# Side-chain swaps in a minibinder against a DUF1488 family protein

The target is a DUF1488 family protein from Rhodobacterales.

Target sequence: MLPVKLDVQGRDVVQGAYRIETDAGRVLVPECLMEGLRPGERPSHQEAYEWIAAHSRQICRAIETLTAGRPPRPPYDLITLLHLAE

Starting binder sequence: NNVNYHGMAEADAQELIKLIERGDPEKVVKLAKSLGETPKHLLHRMKLALQQMGDKKMLKELKKMEELVDEYELAQAEEFEKEFEEFN

In silico complex, binder last:
Amino acid sequence: MLPVKLDVQGRDVVQGAYRIETDAGRVLVPECLMEGLRPGERPSHQEAYEWIAAHSRQICRAIETLTAGRPPRPPYDLITLLHLAE
Amino acid sequence: NNVNYHGMAEADAQELIKLIERGDPEKVVKLAKSLGETPKHLLHRMKLALQQMGDKKMLKELKKMEELVDEYELAQAEEFEKEFEEFN
């Protein structure tokens, strides 16, 4: 398994998720996957970037599964594709 | 038609919709526990489904429920902390 470069673009407030550009396309990583928060808290940008970096292999595996047309394993099945790379 | 509930069984999704409409965060939390999920994960699955359906009215209700669940869980956490301090 080769790591996929994850280029974090920013927070989508409406979706409650972070937009990420990848070689496979554009994806949303929901904030609710990011652990260690109290009720009502949202991650800071730094916390989200660190979480995404720390879980990049799981995120990349989820992206591969999505491009194959199958749902990733929970809870990574909450990651969605916005745009599939050609 | 076939709505994608993003990992929820249709029956559970329909029950969740009822609970959102009623404004009952305690039962949403209980439903999530019975499914082995956090309330935030469960509500996010519903958000994705409602967005796919384009149901703007229910998306507003979902946002209200997200807030109600946060308030409910915070109140539960504060009550636990109070009991812990009284014990110790």

All structures and binding outcomes here are computed predictions, untested by experiment.

## Histidine 6 to alanine, valine 29 to alanine, histidine 44 to tryptophan

In the starting binder, His44 on helix 3 rests against target Pro30, Cys32 and Leu78, loop residue His6 grazes target Asp77, and Val29 on helix 2 makes no lasting contact. Swapping all three is predicted to impair binding, so the start remains the running best. The candidate cannot be placed reliably on the target. Tryptophan may be too bulky, but its effect is inseparable from that of the alanines.

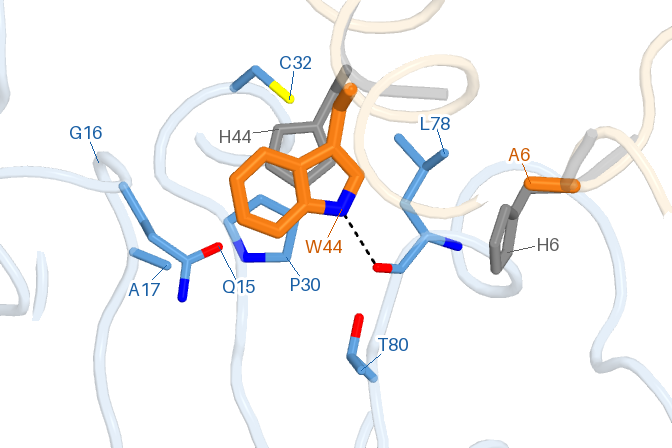
Binder histidine 44 to tryptophan and histidine 6 to alanine, with old side chains gray, new ones orange, and target residues including Pro30, Cys32 and Leu78 blue. Throughout, dashed lines are the polar contacts of just the one model drawn; only those that persist from model to model count as bonds in the text.

## Histidine 44 to valine

This candidate changes only binder His44, replacing the ring that meets target Pro30, Cys32 and Leu78 with a short, branched side chain. It is predicted to bind far more weakly. No dependable binding geometry emerges; valine probably reaches too little of this patch, and it also suits helices poorly.

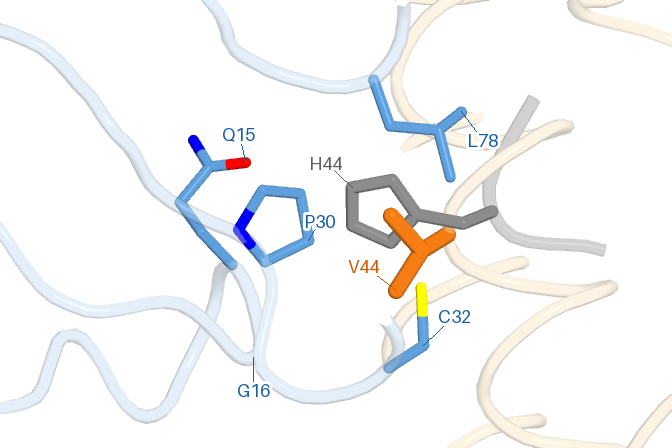
Binder histidine 44 to valine, near target Pro30, Cys32 and Leu78.

## Histidine 44 to tyrosine

The same binder histidine, lying on target Pro30, Cys32 and Leu78, becomes tyrosine. The swap is predicted to improve binding, and this candidate becomes the running best. Tyr44 keeps the packing and adds a hydrogen bond to target Gln15. Its ring likely covers the nonpolar patch while its hydroxyl reaches a partner that histidine does not.

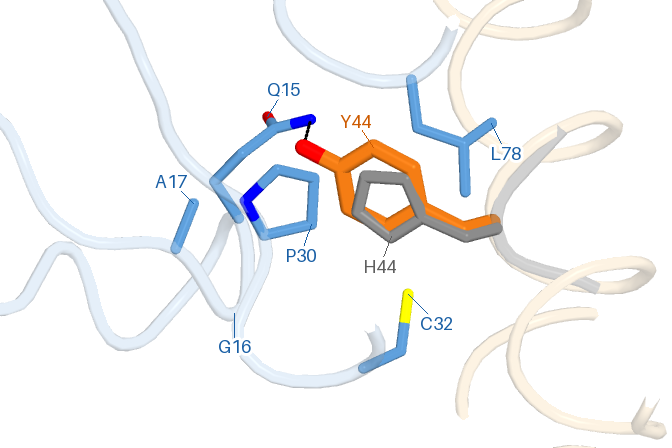
Binder histidine 44 to tyrosine, with target Gln15, Pro30, Cys32 and Leu78.

## Glutamate 21 to lysine, histidine 41 to glutamine, glutamate 67 to lysine

Binder His41, on helix 3, hydrogen-bonds to the backbone of target Cys32 and lies against Cys32, Pro75 and Leu78. Binder Glu21 (helix 1) and Glu67 (helix 4) have no regular target partner. Together the swaps are predicted to be neutral and are not kept. Gln41 preserves the hydrogen bond but leaves target Pro75, while binder Lys40 gains a bond to the backbone of target Glu41. Gain and loss may cancel.

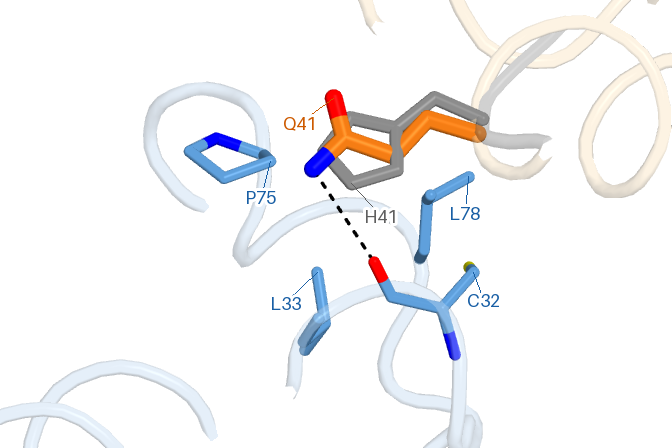
Binder histidine 41 to glutamine, beside target Cys32, Leu33, Pro75 and Leu78.

## Leucine 74 to isoleucine

Binder Leu74, on helix 4, only brushes target Arg38 and Pro39. With isoleucine there, predicted binding is about the same, and the running best stands. Ile74 settles against target Pro39, apparently too small a gain to matter alone.

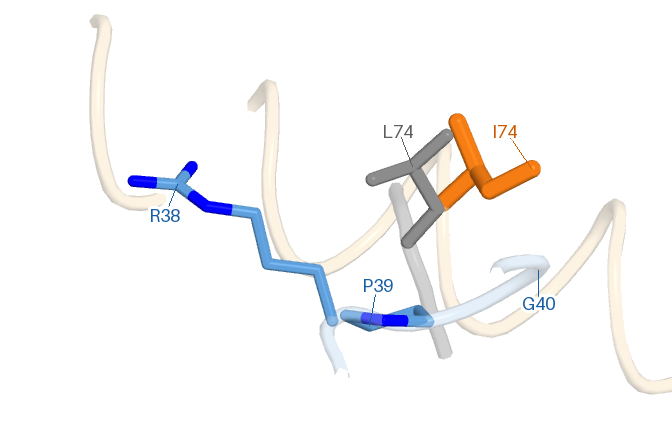
Binder leucine 74 to isoleucine, facing target Arg38, Pro39 and Gly40.

## Tyrosine 44 to serine, arginine 45 to glutamate, leucine 74 to proline

Binder Tyr44 bonds to target Gln15 and covers the nonpolar patch. Binder Arg45 forms a salt bridge with target Asp77 and leans on Leu78, while binder Leu74 skims target Arg38 and Pro39. The three swaps are predicted to destabilize the complex severely, and no credible docked arrangement results. Each could contribute: serine removes the ring, glutamate faces a like charge, and proline tends to break helices.

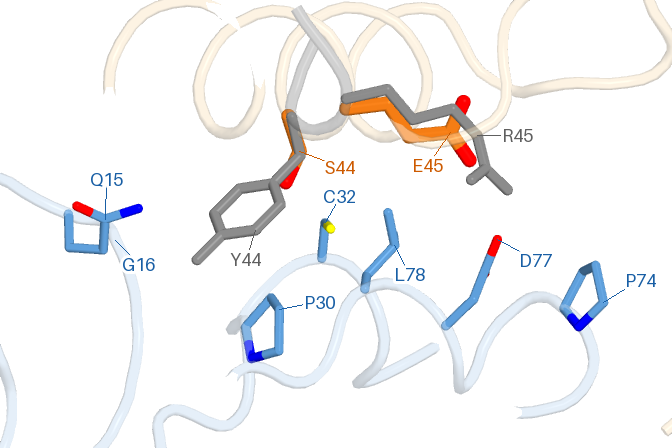
Binder tyrosine 44 to serine and arginine 45 to glutamate, overlaid on the earlier design's pose near target Gln15, Pro30, Asp77 and Leu78.

## Histidine 41 to glutamine

Glutamine now replaces binder His41 alone, at its contact with target Cys32, Pro75 and Leu78. By the model, the candidate is about as likely to bind as the running best, which is retained. Gln41 keeps the backbone bond and the packing against target Cys32 and Leu78, but not Pro75. An amide seems an adequate substitute for the ring.

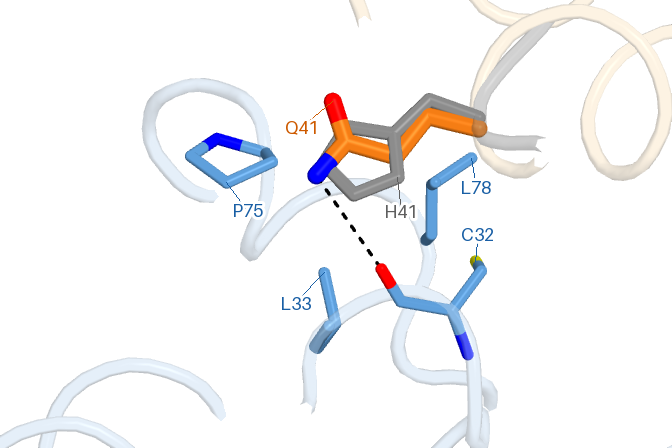
Binder histidine 41 to glutamine, with target Cys32, Pro75 and Leu78.

## Alanine 77 to glutamate

Binder Ala77, on helix 4, makes only glancing contact with target Arg38. The swap to glutamate is predicted to be neutral and is set aside. Glu77 does form a salt bridge with target Arg38 and rests on Pro39, but an exposed ion pair may barely repay the cost of shedding water.

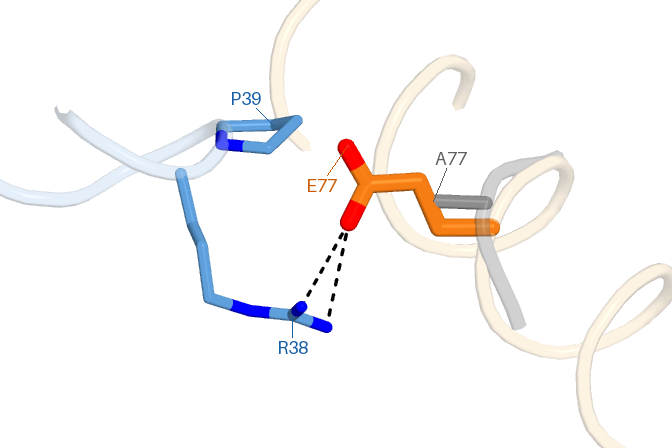
Binder alanine 77 to glutamate, opposite target Arg38 and Pro39.

## Lysine 40 to histidine, histidine 41 to arginine, leucine 48 to phenylalanine

These swaps all fall on binder helix 3. Lys40 lightly touches target Cys32, Arg38, Gly40 and Glu41; His41 engages target Cys32, Pro75 and Leu78; and Leu48 sits against target Thr80. The combination is predicted to be strongly deleterious.

Arg41 keeps the old contacts and adds a salt bridge to target Glu35, Phe48 still meets target Thr80, and His40 grazes target Cys32 and Arg42. Binder His6 and Lys47 also gain contacts, with target Leu78 and the Val14 backbone respectively. However, binder Tyr44 loses its bond to target Gln15, and binder Glu73 leaves target Pro39. The larger side chains may shift the binder, trading valuable contacts for lesser ones.

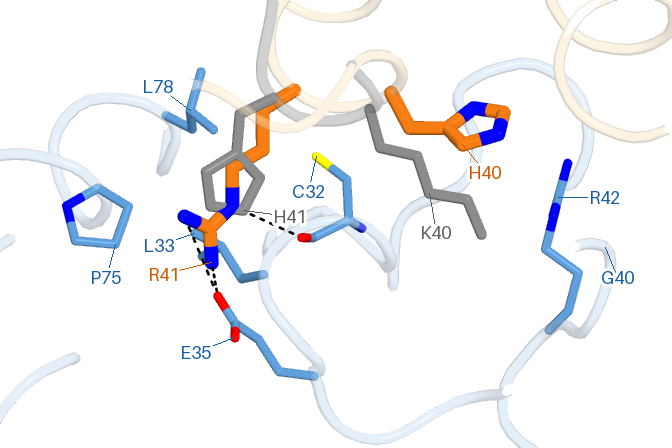
Binder histidine 41 to arginine and lysine 40 to histidine, near target Cys32, Glu35, Arg42 and Leu78.

## Tyrosine 44 to tryptophan

Binder Tyr44, which bonds to target Gln15 and covers Pro30, Cys32 and Leu78, takes a larger ring. This candidate is much less likely to bind, by the model. Trp44 still covers the patch and touches target Gln15, but hydrogen-bonds to the Leu78 backbone instead. Binder His41, Leu48 and Glu81 lose their respective contacts with target Pro75, Thr80 and Arg38, which suggests that accommodating the indole displaces the wider interface.

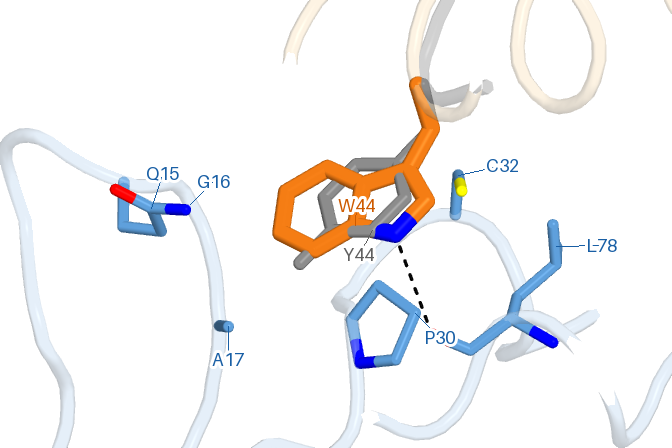
Binder tyrosine 44 to tryptophan, among target Gln15, Pro30, Cys32 and Leu78.

## Histidine 6 to phenylalanine, histidine 41 to glutamine, leucine 74 to isoleucine

Binder His6 grazes target Asp77, binder His41 engages target Cys32, Pro75 and Leu78, and binder Leu74 brushes target Arg38 and Pro39. Changing them together is predicted to stabilize the complex, and all three swaps enter the running best.

Gln41 holds the bond to target Cys32, Ile74 rests on target Pro39, and binder Lys40 bonds to the target Glu41 backbone. Phe6 remains marginal to the interface. Since Gln41 and Ile74 are each predicted to be neutral alone, the benefit may come from Phe6 or from small effects adding up.

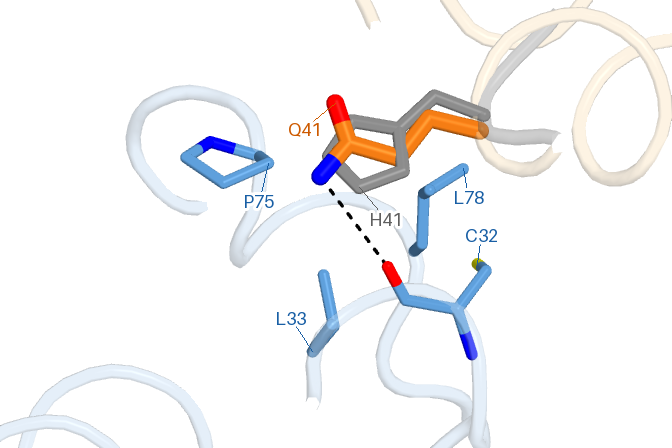
Binder histidine 41 to glutamine, next to target Cys32, Leu33, Pro75 and Leu78.

## Glutamine 51 to histidine

Binder Gln51, on helix 3, hydrogen-bonds to target Gln15. Histidine here is predicted to impair binding greatly. His51 hardly reaches Gln15, and binder Tyr44 loses both its bond and its packing with that residue. Gln51 therefore probably holds the target side chain where the tyrosine can use it.

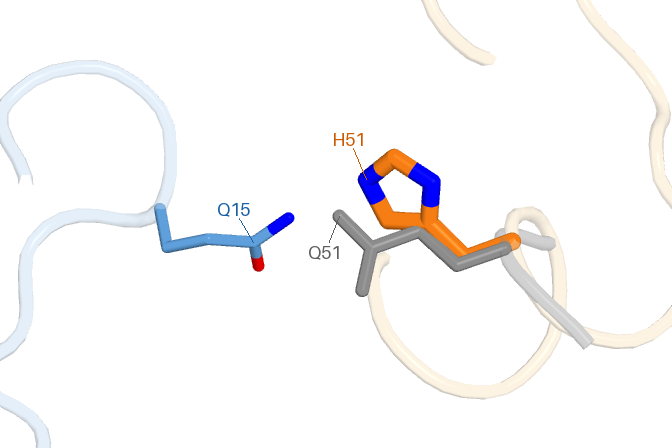
Binder glutamine 51 to histidine, beside target Gln15.

## Lysine 57 to glutamate, alanine 77 to glutamate, glutamate 83 to leucine

On binder helix 4, Ala77 now skims target Pro39, while Lys57 and Glu83 make no persistent target contact. The swaps leave predicted binding essentially unchanged and are not carried forward. Glu77 again pairs with target Arg38 and meets Pro39, to no evident net benefit; Glu57 and Leu83 stay unengaged.

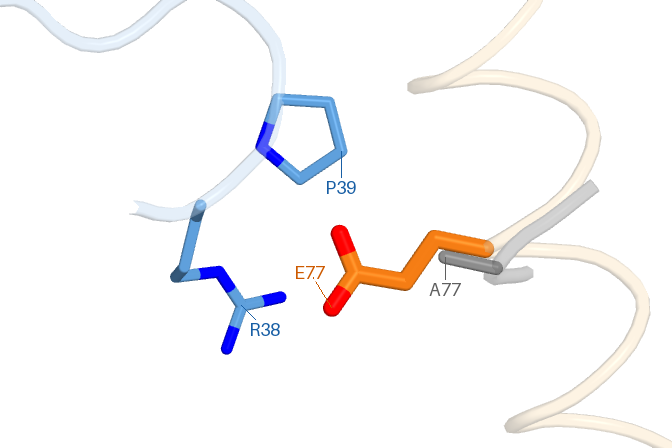
Binder alanine 77 to glutamate, with target Arg38 and Pro39.

## Lysine 57 to glutamate

This candidate isolates the charge reversal at binder Lys57, which lies outside the interface. The swap is predicted to be neutral, leaving the running best in place. Glu57 finds no target partner either, which likely explains the indifference.

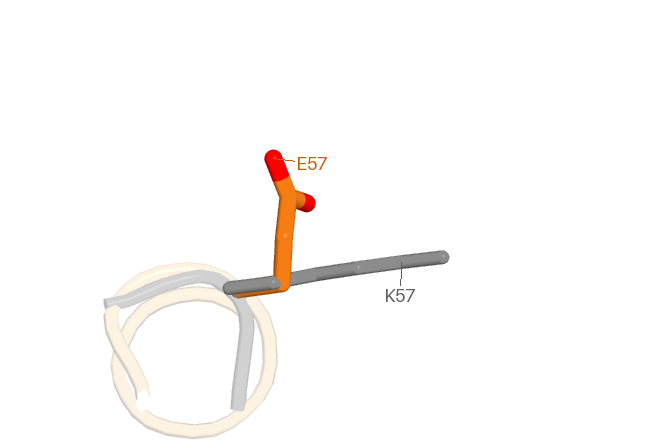
Binder lysine 57 to glutamate, with no target residue near enough to draw.

## Phenylalanine 87 to asparagine

Binder Phe87, near the end of helix 4, has no stable contact with the target. With asparagine, the candidate is predicted to bind about as tightly and is not adopted. Asn87 is equally uninvolved, so the ring seems dispensable for the interface.

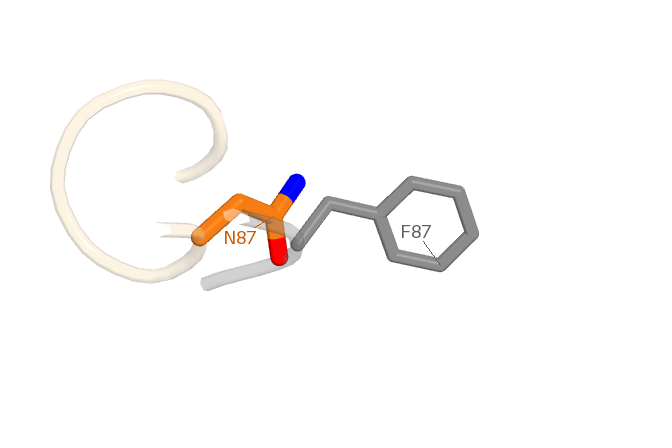
Binder phenylalanine 87 to asparagine, too far from the target for any of its residues to appear.

## Tyrosine 44 to threonine, glutamine 51 to arginine, aspartate 70 to asparagine

Binder Tyr44 and Gln51 both bond to target Gln15, with the tyrosine also covering the nonpolar patch, and binder Asp70 on helix 4 lies against target Gly40. Replacing all three is predicted to be highly deleterious. The binder's placement becomes uncertain. Disruption around Gln15 and the patch is a plausible cause, though no single swap can be blamed.

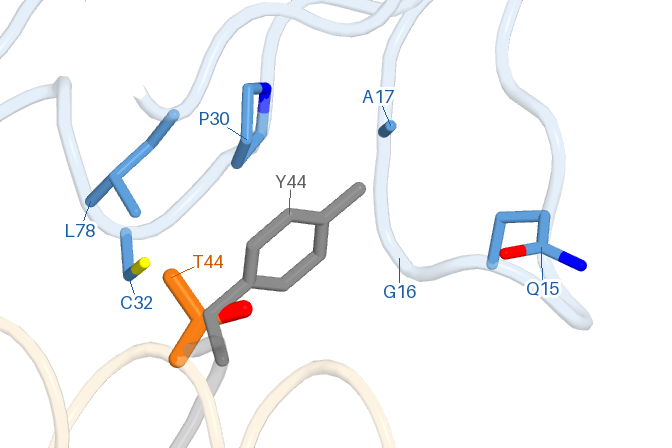
Binder tyrosine 44 to threonine, near target Gln15, Pro30, Cys32 and Leu78.

## Asparagine 1 to serine, alanine 77 to glutamate, glutamate 83 to leucine

Binder Asn1, in the opening loop, and Glu83 have no consistent target partner, and Ala77 just reaches target Pro39. This candidate is predicted to bind more tightly and becomes the running best. Glu77 forms its salt bridge with target Arg38 and lies on Pro39, while Ser1 and Leu83 remain off the interface. The same Glu77 contacts appear in candidates predicted to be neutral, so contacts alone do not explain the gain.

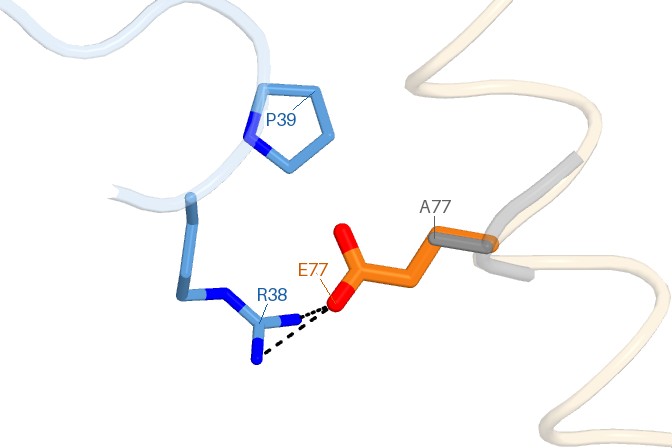
Binder alanine 77 to glutamate, alongside target Arg38 and Pro39.

## Glutamine 41 to methionine, tyrosine 44 to lysine, glutamate 77 to phenylalanine

Besides their packing, binder Gln41, Tyr44 and Glu77 make polar links to the target's Cys32 backbone, Gln15 and Arg38, respectively. Swapping them is predicted to destabilize the complex sharply. No trustworthy pose remains, possibly because methionine and phenylalanine cannot reproduce those links and lysine brings a charge onto the nonpolar patch.

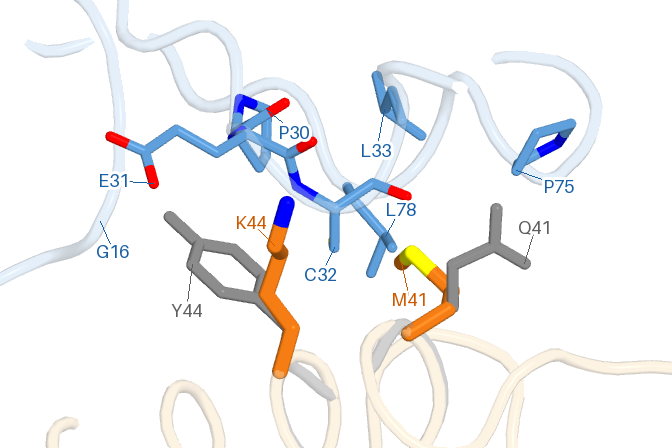
Binder tyrosine 44 to lysine and glutamine 41 to methionine, overlaid on the earlier design's pose near target Pro30, Cys32, Pro75 and Leu78.

## The final design

The overall best carries Ser1, Phe6, Gln41, Tyr44, Ile74, Glu77 and Leu83. It is predicted to bind far more tightly than the start, and its interface is modelled with confidence.

Final binder sequence: SNVNYFGMAEADAQELIKLIERGDPEKVVKLAKSLGETPKQLLYRMKLALQQMGDKKMLKELKKMEELVDEYEIAQEEEFEKLFEEFN

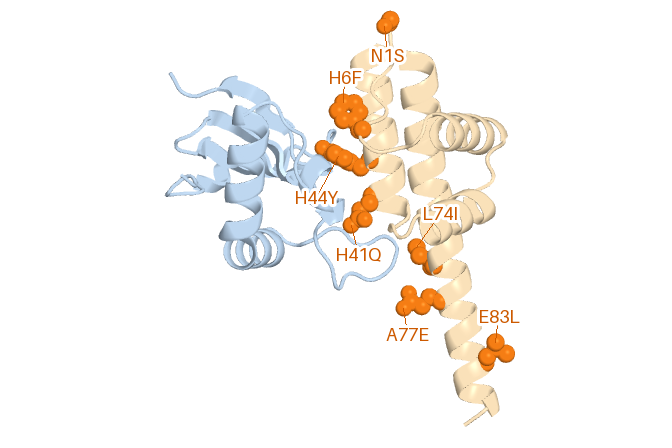
The whole final complex, with the target pale blue, the binder pale orange, and side chains that differ from the start as orange spheres.

## What this target wants from a binder

On binder helix 3, the predictions favor tyrosine at position 44, with a ring to cover target Pro30, Cys32 and Leu78 and a hydroxyl to reach Gln15. They also favor glutamine at 51, bonding to the same target residue. Position 41 accepts histidine or glutamine as a hydrogen-bond partner for the target Cys32 backbone. Around these, binder Arg45 pairs with target Asp77, binder Leu48 covers target Thr80, and binder Lys40 and Lys47 bond to the target backbone at Glu41 and Gln15, although none of these is tested alone.

Binder helix 4 lines the target loop from Arg38 to Gly40. Its Asp70, Glu73 and Ile74 supply packing, and its Glu77 and Glu81 offer negative charge to target Arg38. Ile74 and Glu77 accompany predicted gains only in combination with other swaps.

The predictions disfavor valine or tryptophan at binder position 44 and histidine at 51. Combinations that put a small polar or charged residue at 44, or several bulkier side chains along helix 3, also fare poorly. An added salt bridge does not ensure better predicted binding, and the favored designs keep the hydrogen bonds to target Gln15 intact.